# Fitting a nanobody to a DUF1330 protein

A site that mixes greasy side chains, exposed backbone and charges asks a binder to cover hydrocarbon without leaving polar groups unpaired. The target here, a DUF1330 domain-containing protein from Rhodobacterales, spreads such a surface across helix, strand and loop. All structures and binding changes below come from computation, and none has been measured.

Target sequence: MKKETKMSVLVFALTTPNPNDIEALNIYIGTTKPLLEEVGAEIIQGFEISQTIVGEALPDVVTIVRYPDRAAVDRVFESTEYHALRSIRERAFLKYQIGLVLEQPSQTELNSQPPA

Starting nanobody: DVQLVESGGGLVQAGGSLRLSCAASGFIFSIAYMYWGRQAPGKGREWVSFISSKDGSTAYASSVKGRFTISRDNAKNTLYLQMNNLKPEDTALYYCAKLSMRTIYDPEFSWGQGTQVTVSS

The two are predicted to dock like this:
Amino acid sequence: MKKETKMSVLVFALTTPNPNDIEALNIYIGTTKPLLEEVGAEIIQGFEISQTIVGEALPDVVTIVRYPDRAAVDRVFESTEYHALRSIRERAFLKYQIGLVLEQPSQTELNSQPPA
Amino acid sequence: DVQLVESGGGLVQAGGSLRLSCAASGFIFSIAYMYWGRQAPGKGREWVSFISSKDGSTAYASSVKGRFTISRDNAKNTLYLQMNNLKPEDTALYYCAKLSMRTIYDPEFSWGQGTQVTVSS
């Protein structure tokens, strides 16, 4: 079919919610979740951090989102809707870090490599 | 499997004091974000107080600040709310709550059944 193989992109969100402003968190979710859906991003994993064993205290919640490509990441984080969230985001989270993971071949590309 | 059981409510005269307890089980209490909330008759539920698992920091609604003190005893898996200088407007069903999040998109509060506080003037 005409679908081209592209490298999906994983994005890590490292966050600690502001326990005193759950309303802001709900606004953040209500705005960003549709942005993820529009670009085909999927939330694939998450966990609460129970304890930092070594190093500086980790944020409380890890969320892993798969985007179809880097352009999809840019469409979300450079969108007017995301930019307008700055004050909401500052209220909703005590810690807020978003990072990209080094690009990996898709599982289809890995499985399609010929054996000898 | 989270269980939160509040106790310590009752009838008290204005200016009096009460200490609420919340017995917790079914989760690791020492790392949990814990809250007190309340619901007055005919009103929505409002947040009263919060205590952090990480640094023990606390926060209070402006209506109770200086009168109420949240604390926790991790050895007993118990959350407390010390309520001083009670006013008739403090009359409400008081709940303890725990916030859980598997991702930032899945906030979920677990609530107890509540304990009634009635302040007469």

Numbering runs sequentially along each chain, without an antibody scheme. Target residues are labelled as such, and all others belong to the binder. Each candidate is made from, and compared with, the parent sequence, meaning the best design so far.

## The CDR1 and CDR2 face

Candidate 1. Y35 hydrogen-bonds to the backbone of target P19, and F50 rests against the same proline. What does Y35K/F50E do?

Result: The pair is predicted to impair binding, and no reliable pose emerges. Aromatic rings suit the nonpolar ring of proline, and charged side chains probably make poor substitutes.

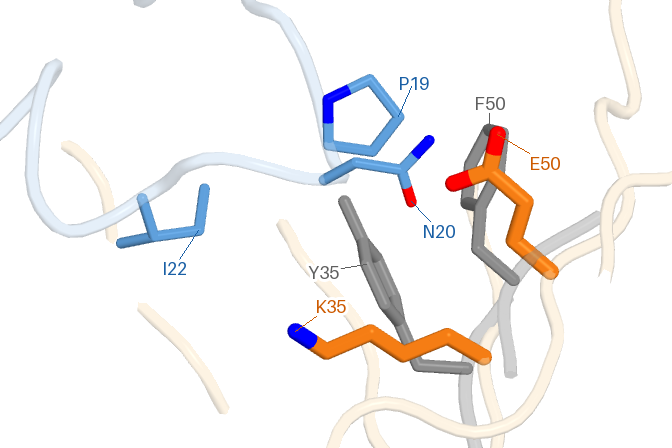
Y35K/F50E near target P19, N20 and I22, with old side chains gray, new ones orange and target residues blue. Each close-up shows one of several predicted models, with close polar atoms joined by dashes; some don't hold up in repeat predictions, and the text doesn't count them.

## CDR3 between helix and sheet, and the outer contacts

Candidate 2. I104 sits among target T15, Y28, V61, T63 and F93, its backbone hydrogen-bonded to target T63. Y105 lies against target I29, K33, L36, I43 and T63 and hydrogen-bonds to target T32. How does I104P/Y105F fare?

Result: The predicted effect is strongly negative, and the binder cannot be placed with confidence. Proline restricts the backbone and lacks an amide hydrogen, so it may disrupt the pairing with target T63.

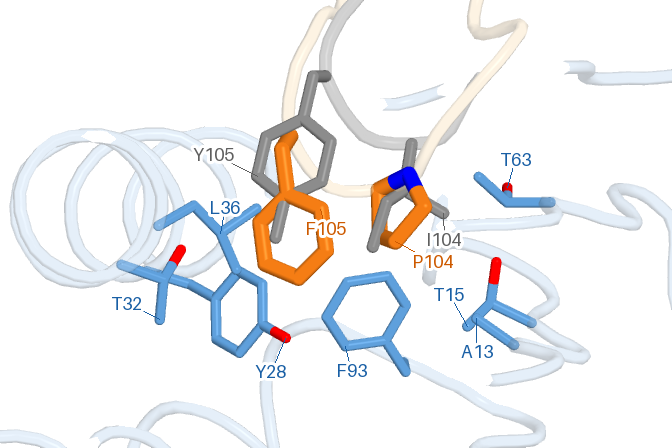
I104P/Y105F among target T15, Y28, T32, L36, T63 and F93.

Candidate 3. I31 contacts target S50, while L99 grazes target I22 and E48. What follows from I31L/L99V?

Result: These edits are predicted to impair binding severely, leaving no dependable pose. The modest original contacts do not explain so large a loss.

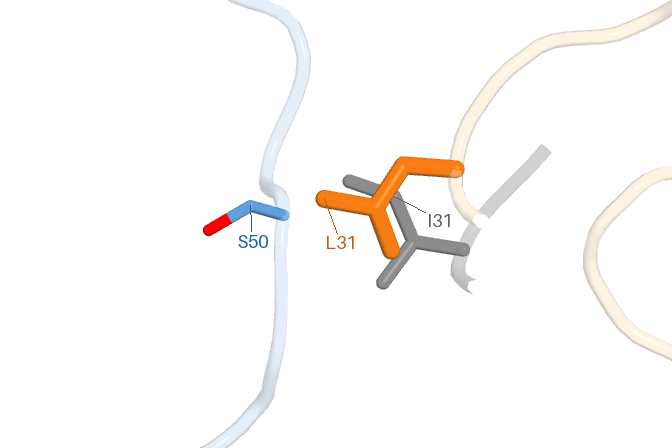
I31L beside target S50.

Candidate 4. K54 forms a salt bridge with target D60, and Y105 spans the target's helix and sheet. What happens with K54Q/Y105V?

Result: A large negative effect is predicted, and the pose is uncertain. Glutamine lacks the charge and valine lacks the ring's reach, so either could be responsible.

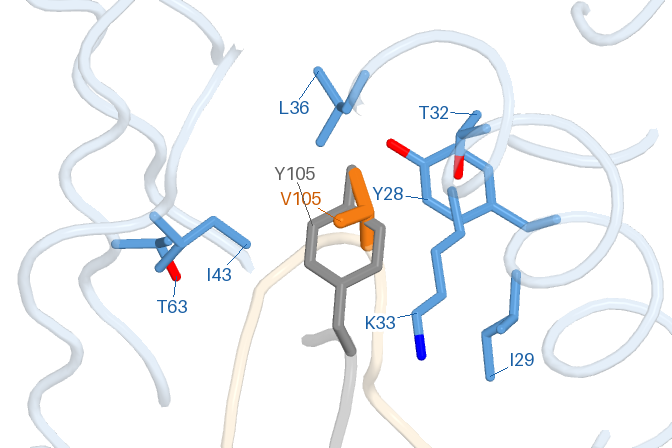
Y105V among target I29, T32, K33, L36, I43 and T63.

Candidate 5. I104 reaches toward target Y28 and F93, and Y105 offers its hydroxyl to target T32. What about I104M/Y105F?

Result: This pair is predicted to improve binding greatly, and both edits enter the parent sequence. M104 keeps the backbone bond and most of the packing, exchanging target V61 for target Y96. F105 stays against target K33, L36, I43 and T63 without the hydrogen bond, and R102 loses its backbone pairing with target F47. Flexible methionine may fit the pocket better, and phenylalanine avoids burying a hydroxyl, but their contributions are not separated.

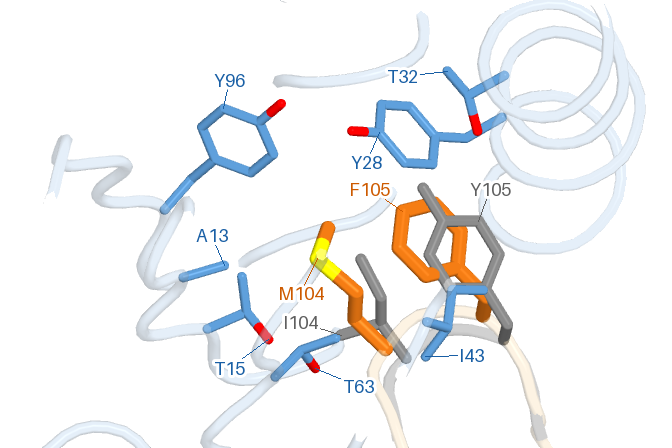
I104M/Y105F among target T15, Y28, T32, I43, T63 and Y96.

## Around the target's proline loop and helix

Candidate 6. F50 lies on target P19, and L99 brushes target I22. How does F50V/L99V compare?

Result: The predicted effect is sharply negative. V50 still meets target P19, but V99 has no lasting contact, Y35 loses its hydrogen bond and P107 leaves target L25. The shorter side chains may undermine their neighbours. Both candidates containing L99V fare badly, which casts suspicion on it without isolating it.

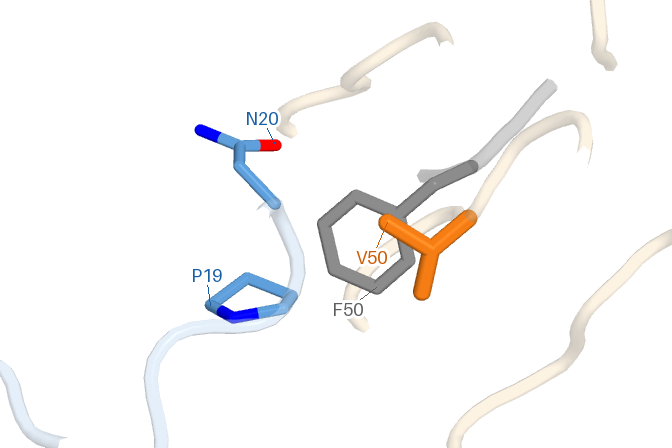
F50V beside target P19 and N20.

Candidate 7. I31 touches target S50, and D106 makes a salt bridge with target K33. What does I31K/D106W do?

Result: It is predicted to impair binding heavily, with no trustworthy pose. Replacing the charge partner of target K33 with a bulky ring is a plausible cause, though K31 may contribute.

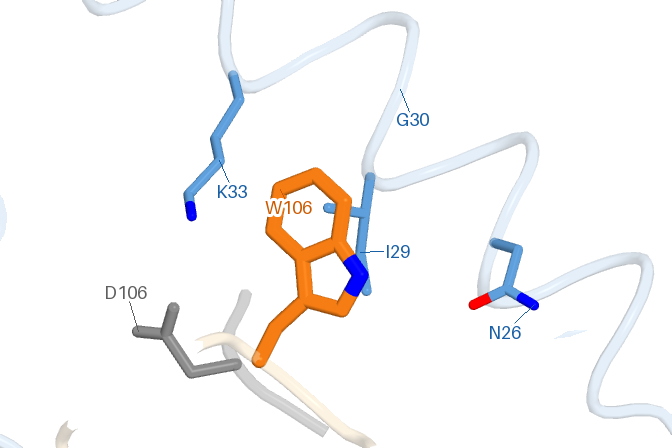
D106W, laid onto the parent sequence's pose, near target N26, I29, G30 and K33.

## Along the target's sheet

Candidate 8. I31 meets target S50, while M104 nestles among target T15, Y28, T63, F93 and Y96. What comes of I31L/M104A?

Result: The predicted effect is negative. L31 preserves its contact, whereas A104 retains only the backbone bond to target T63. An underfilled pocket is the likeliest explanation.

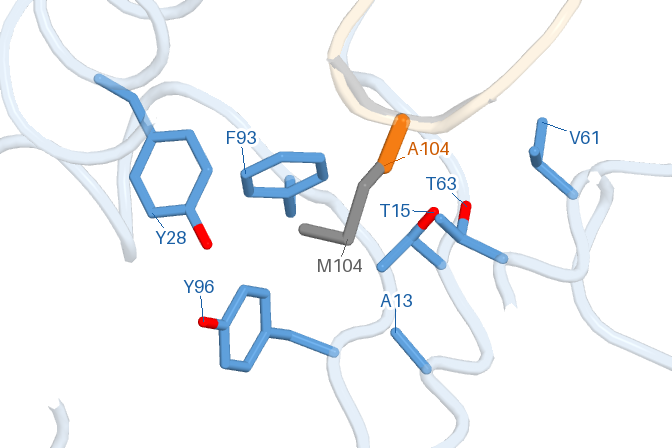
M104A among target T15, Y28, T63, F93 and Y96.

Candidate 9. M101 contacts target P17, L25, E48 and V61, with a backbone hydrogen bond to that glutamate. T103 rests on target I43 and T63. How does M101K/T103S fare?

Result: Together they are predicted to impair binding greatly. K101 gains salt bridges with target E48 and D60 but loses target L25 and the backbone bond, while S103 loses target I43. The new ion pairs probably cannot repay the lost packing and the cost of taking a charge out of water.

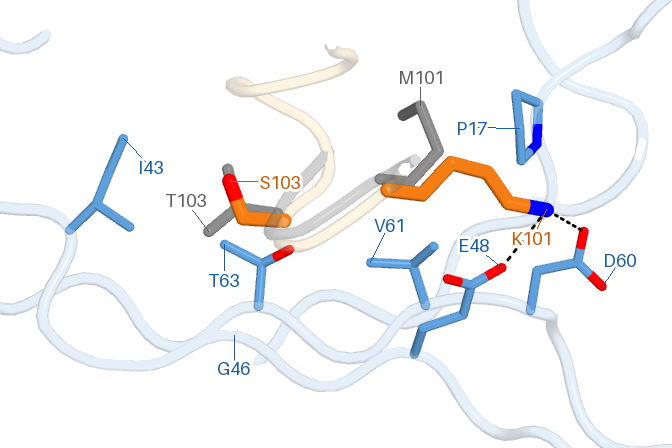
M101K/T103S near target P17, I43, E48, D60, V61 and T63.

Candidate 10. Y35 bonds to the backbone of target P19, and T103 sits against target I43 and T63. What is the effect of Y35G/T103K?

Result: The prediction is strongly negative, and no pose is well defined. Glycine removes the bonding side chain, and lysine may be too long and too charged for the threonine's place.

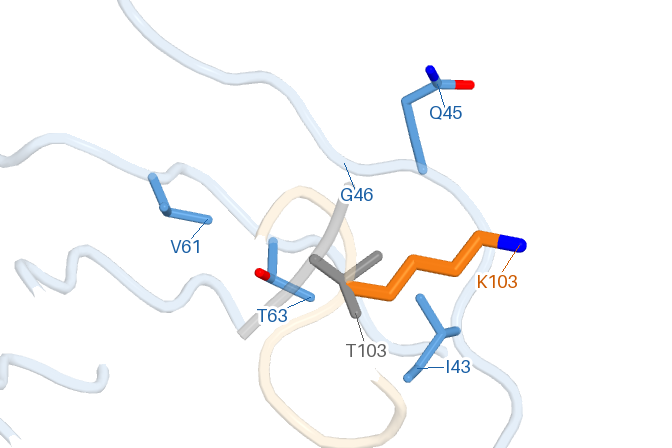
T103K near target I43, Q45, G46, V61 and T63.

## CDR1 and CDR2 near target S50 and D60

Candidate 11. Y33 hydrogen-bonds to target D60 and, like F50, leans on target P19. What happens with Y33R/F50Y?

Result: The edits are predicted to impair binding. R33 forms salt bridges with target E48 and D60 but leaves the proline, which Y50 still touches. Y35 loses its hydrogen bond, and M101 its packing against target E48. Again, added ion pairs seem not to make up for a disturbed fit.

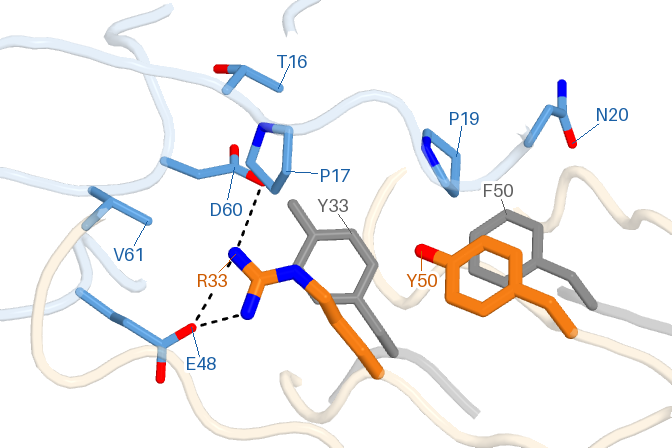
Y33R/F50Y near target P17, P19, N20, E48 and D60.

Candidate 12. I31 lies against target S50, and S53 has no persistent target contact. What does I31V/S53N bring?

Result: The predicted effect is positive, and this becomes the parent sequence. V31 only grazes target S50, and N53 makes no stable contact, so the contacts leave the gain unexplained.

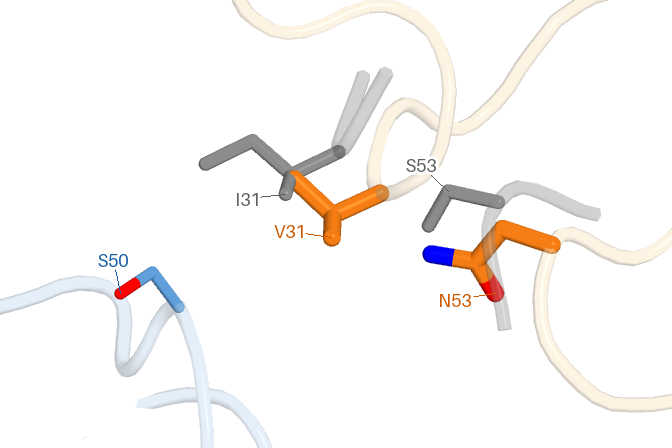
I31V/S53N with target S50.

## The helix flank and the proline loop

Candidate 13. I28 has no regular partner on the target, while P107 covers target L25 and I29. How does I28T/P107L compare?

Result: The predicted effect is about neutral, and the parent sequence stays. T28 remains free, L107 covers the same residues, and M101 loses target L25. The proline ring appears dispensable here.

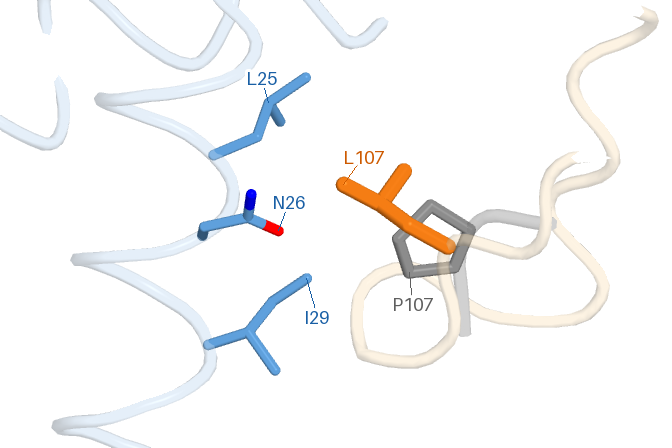
P107L beside target L25, N26 and I29.

Candidate 14. P107 rests on target L25 and I29, and F109 on target I22. What about P107F/F109Y?

Result: This combination is predicted to impair binding severely. F107 additionally reaches target P17, but Y109 hardly meets target I22. Y35 stops packing against target P19, as does M101 against target L25. The larger ring at 107 may crowd its neighbours, or the new hydroxyl may suit a nonpolar patch poorly.

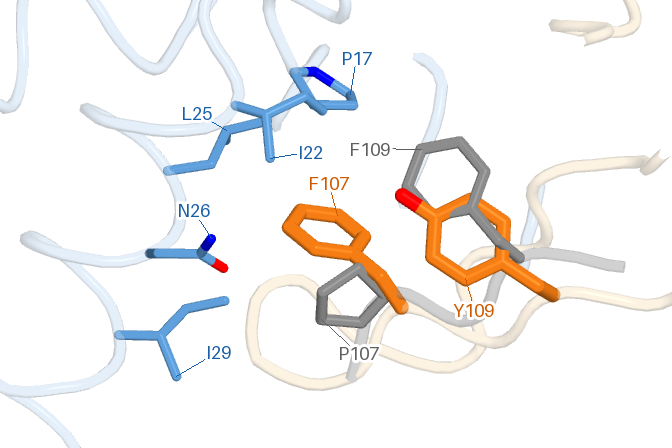
P107F/F109Y near target P17, I22, L25 and I29.

Candidate 15. Y35 both covers and hydrogen-bonds to target P19, and F50 contacts target P19 and N20. What follows from Y35M/F50L?

Result: A strongly negative effect is predicted. M35 makes no sustained contact, L50 keeps only target P19, and Y33 slips off that proline. Hydrophobicity alone seems insufficient here, where ring shape and the tyrosine hydroxyl probably matter.

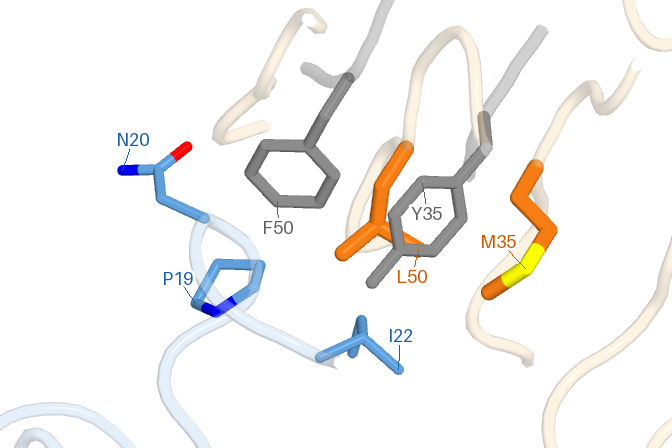
Y35M/F50L near target P19, N20 and I22.

## The CDR3 loop and its neighbours

Candidate 16. L99 lightly touches target I22, and M104 fills its pocket while bonding through its backbone to target T63. What does L99F/M104P do?

Result: It is predicted to impair binding greatly, and the pose is unresolved. This matches the earlier proline at 104 and suggests a backbone problem, although neither proline edit comes alone.

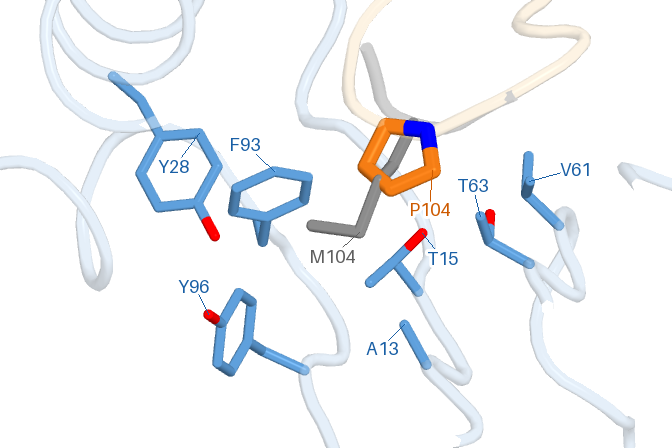
M104P among target T15, Y28, T63, F93 and Y96.

Candidate 17. R102 skims target G46 and F47, and M104 extends as far as target Y96. How does R102P/M104I fare?

Result: The predicted effect is negative. P102 makes only glancing contacts, and I104 holds the pocket but misses target Y96. Packing also lapses between Y35 and target P19, and between M101 and target E48. Shorter reach at 104, a stiffer loop or both may be to blame.

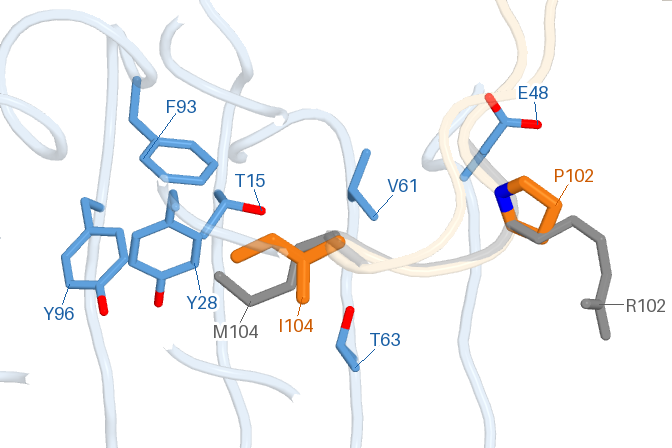
R102P/M104I near target T15, Y28, E48, T63, F93 and Y96.

Candidate 18. L99 just reaches target I22, and P107 lies across target L25 and I29. What comes of L99M/P107L?

Result: The pair is predicted to improve binding and joins the parent sequence. M99 settles against target P19, and L107 against target L25. Y35 and framework W47 gain packing with target I22, and R102 again pairs with the backbone of target F47, though M101 loses packing with target E48 and V61. Since P107L is about neutral alongside I28T, methionine's reach is the likelier cause, but the edits may cooperate.

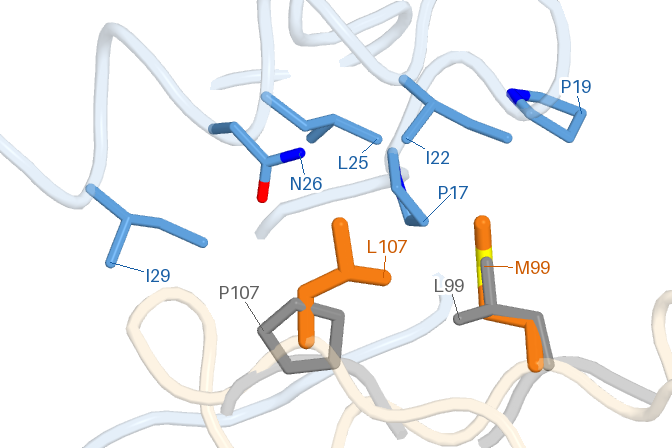
L99M/P107L near target P17, P19, I22, L25 and I29.

Candidate 19. Y33 rests on target P19 and hydrogen-bonds to target D60, while L107 contacts target L25. What happens with Y33F/L107A?

Result: The predicted effect is strongly negative, so the parent sequence stands. F33 loses the hydrogen bond and shifts to target P17, which M99 now also touches. A107 scarcely reaches target L25 and I29. The missing hydroxyl and the thinner helix contact are both plausible costs.

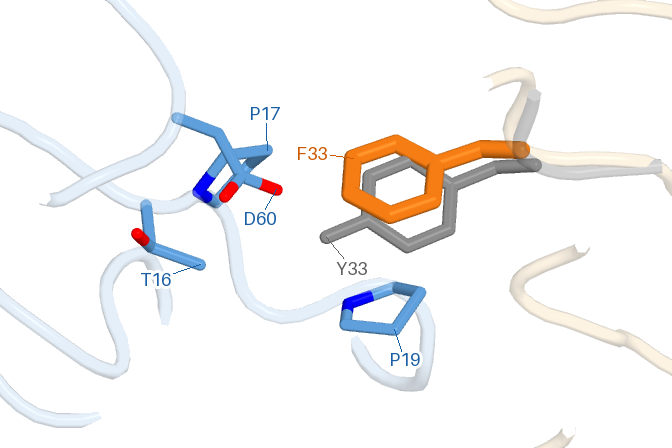
Y33F near target T16, P17, P19 and D60.

## The whole interface

The best design is candidate 18, carrying I31V/S53N/L99M/I104M/Y105F/P107L. It is predicted to bind far better than the starting nanobody, with a confidently modelled interface.

Final sequence: DVQLVESGGGLVQAGGSLRLSCAASGFIFSVAYMYWGRQAPGKGREWVSFISNKDGSTAYASSVKGRFTISRDNAKNTLYLQMNNLKPEDTALYYCAKMSMRTMFDLEFSWGQGTQVTVSS

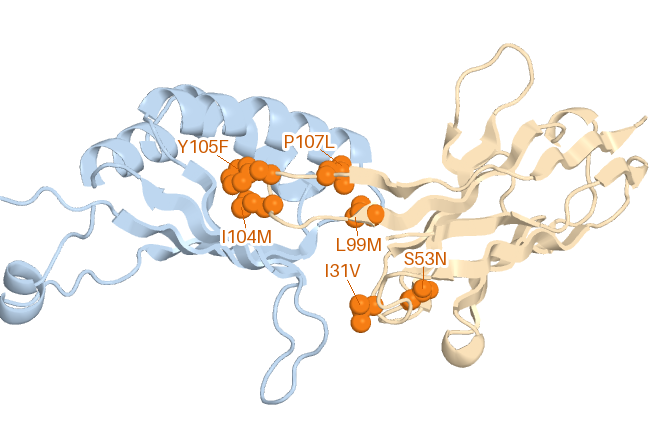
The final complex, with the target pale blue, the binder pale orange and side chains that differ from the start as orange spheres.

The predictions favor a largely nonpolar CDR3 between the target's helix and sheet. That means methionine at 104, phenylalanine at 105, and M101 and T103 alongside, with backbone bonds to target F47, E48 and T63. Around target P19, they favor tyrosines at 33 and 35, phenylalanine at 50 and a flexible methionine at 99. Proline or leucine suits 107, and F109 covers target I22. The salt bridges from K54 to target D60 and from D106 to target K33 appear worth keeping, while V31 with N53 is favored for reasons the contacts do not show.

Because the edits come in pairs, warnings about single positions are inferences. The predictions disfavor proline at 104, much smaller side chains at 104, 105 or 107, valine at 99, loss of the rings around target P19, and new charges in place of packed side chains, even when those charges find salt bridges.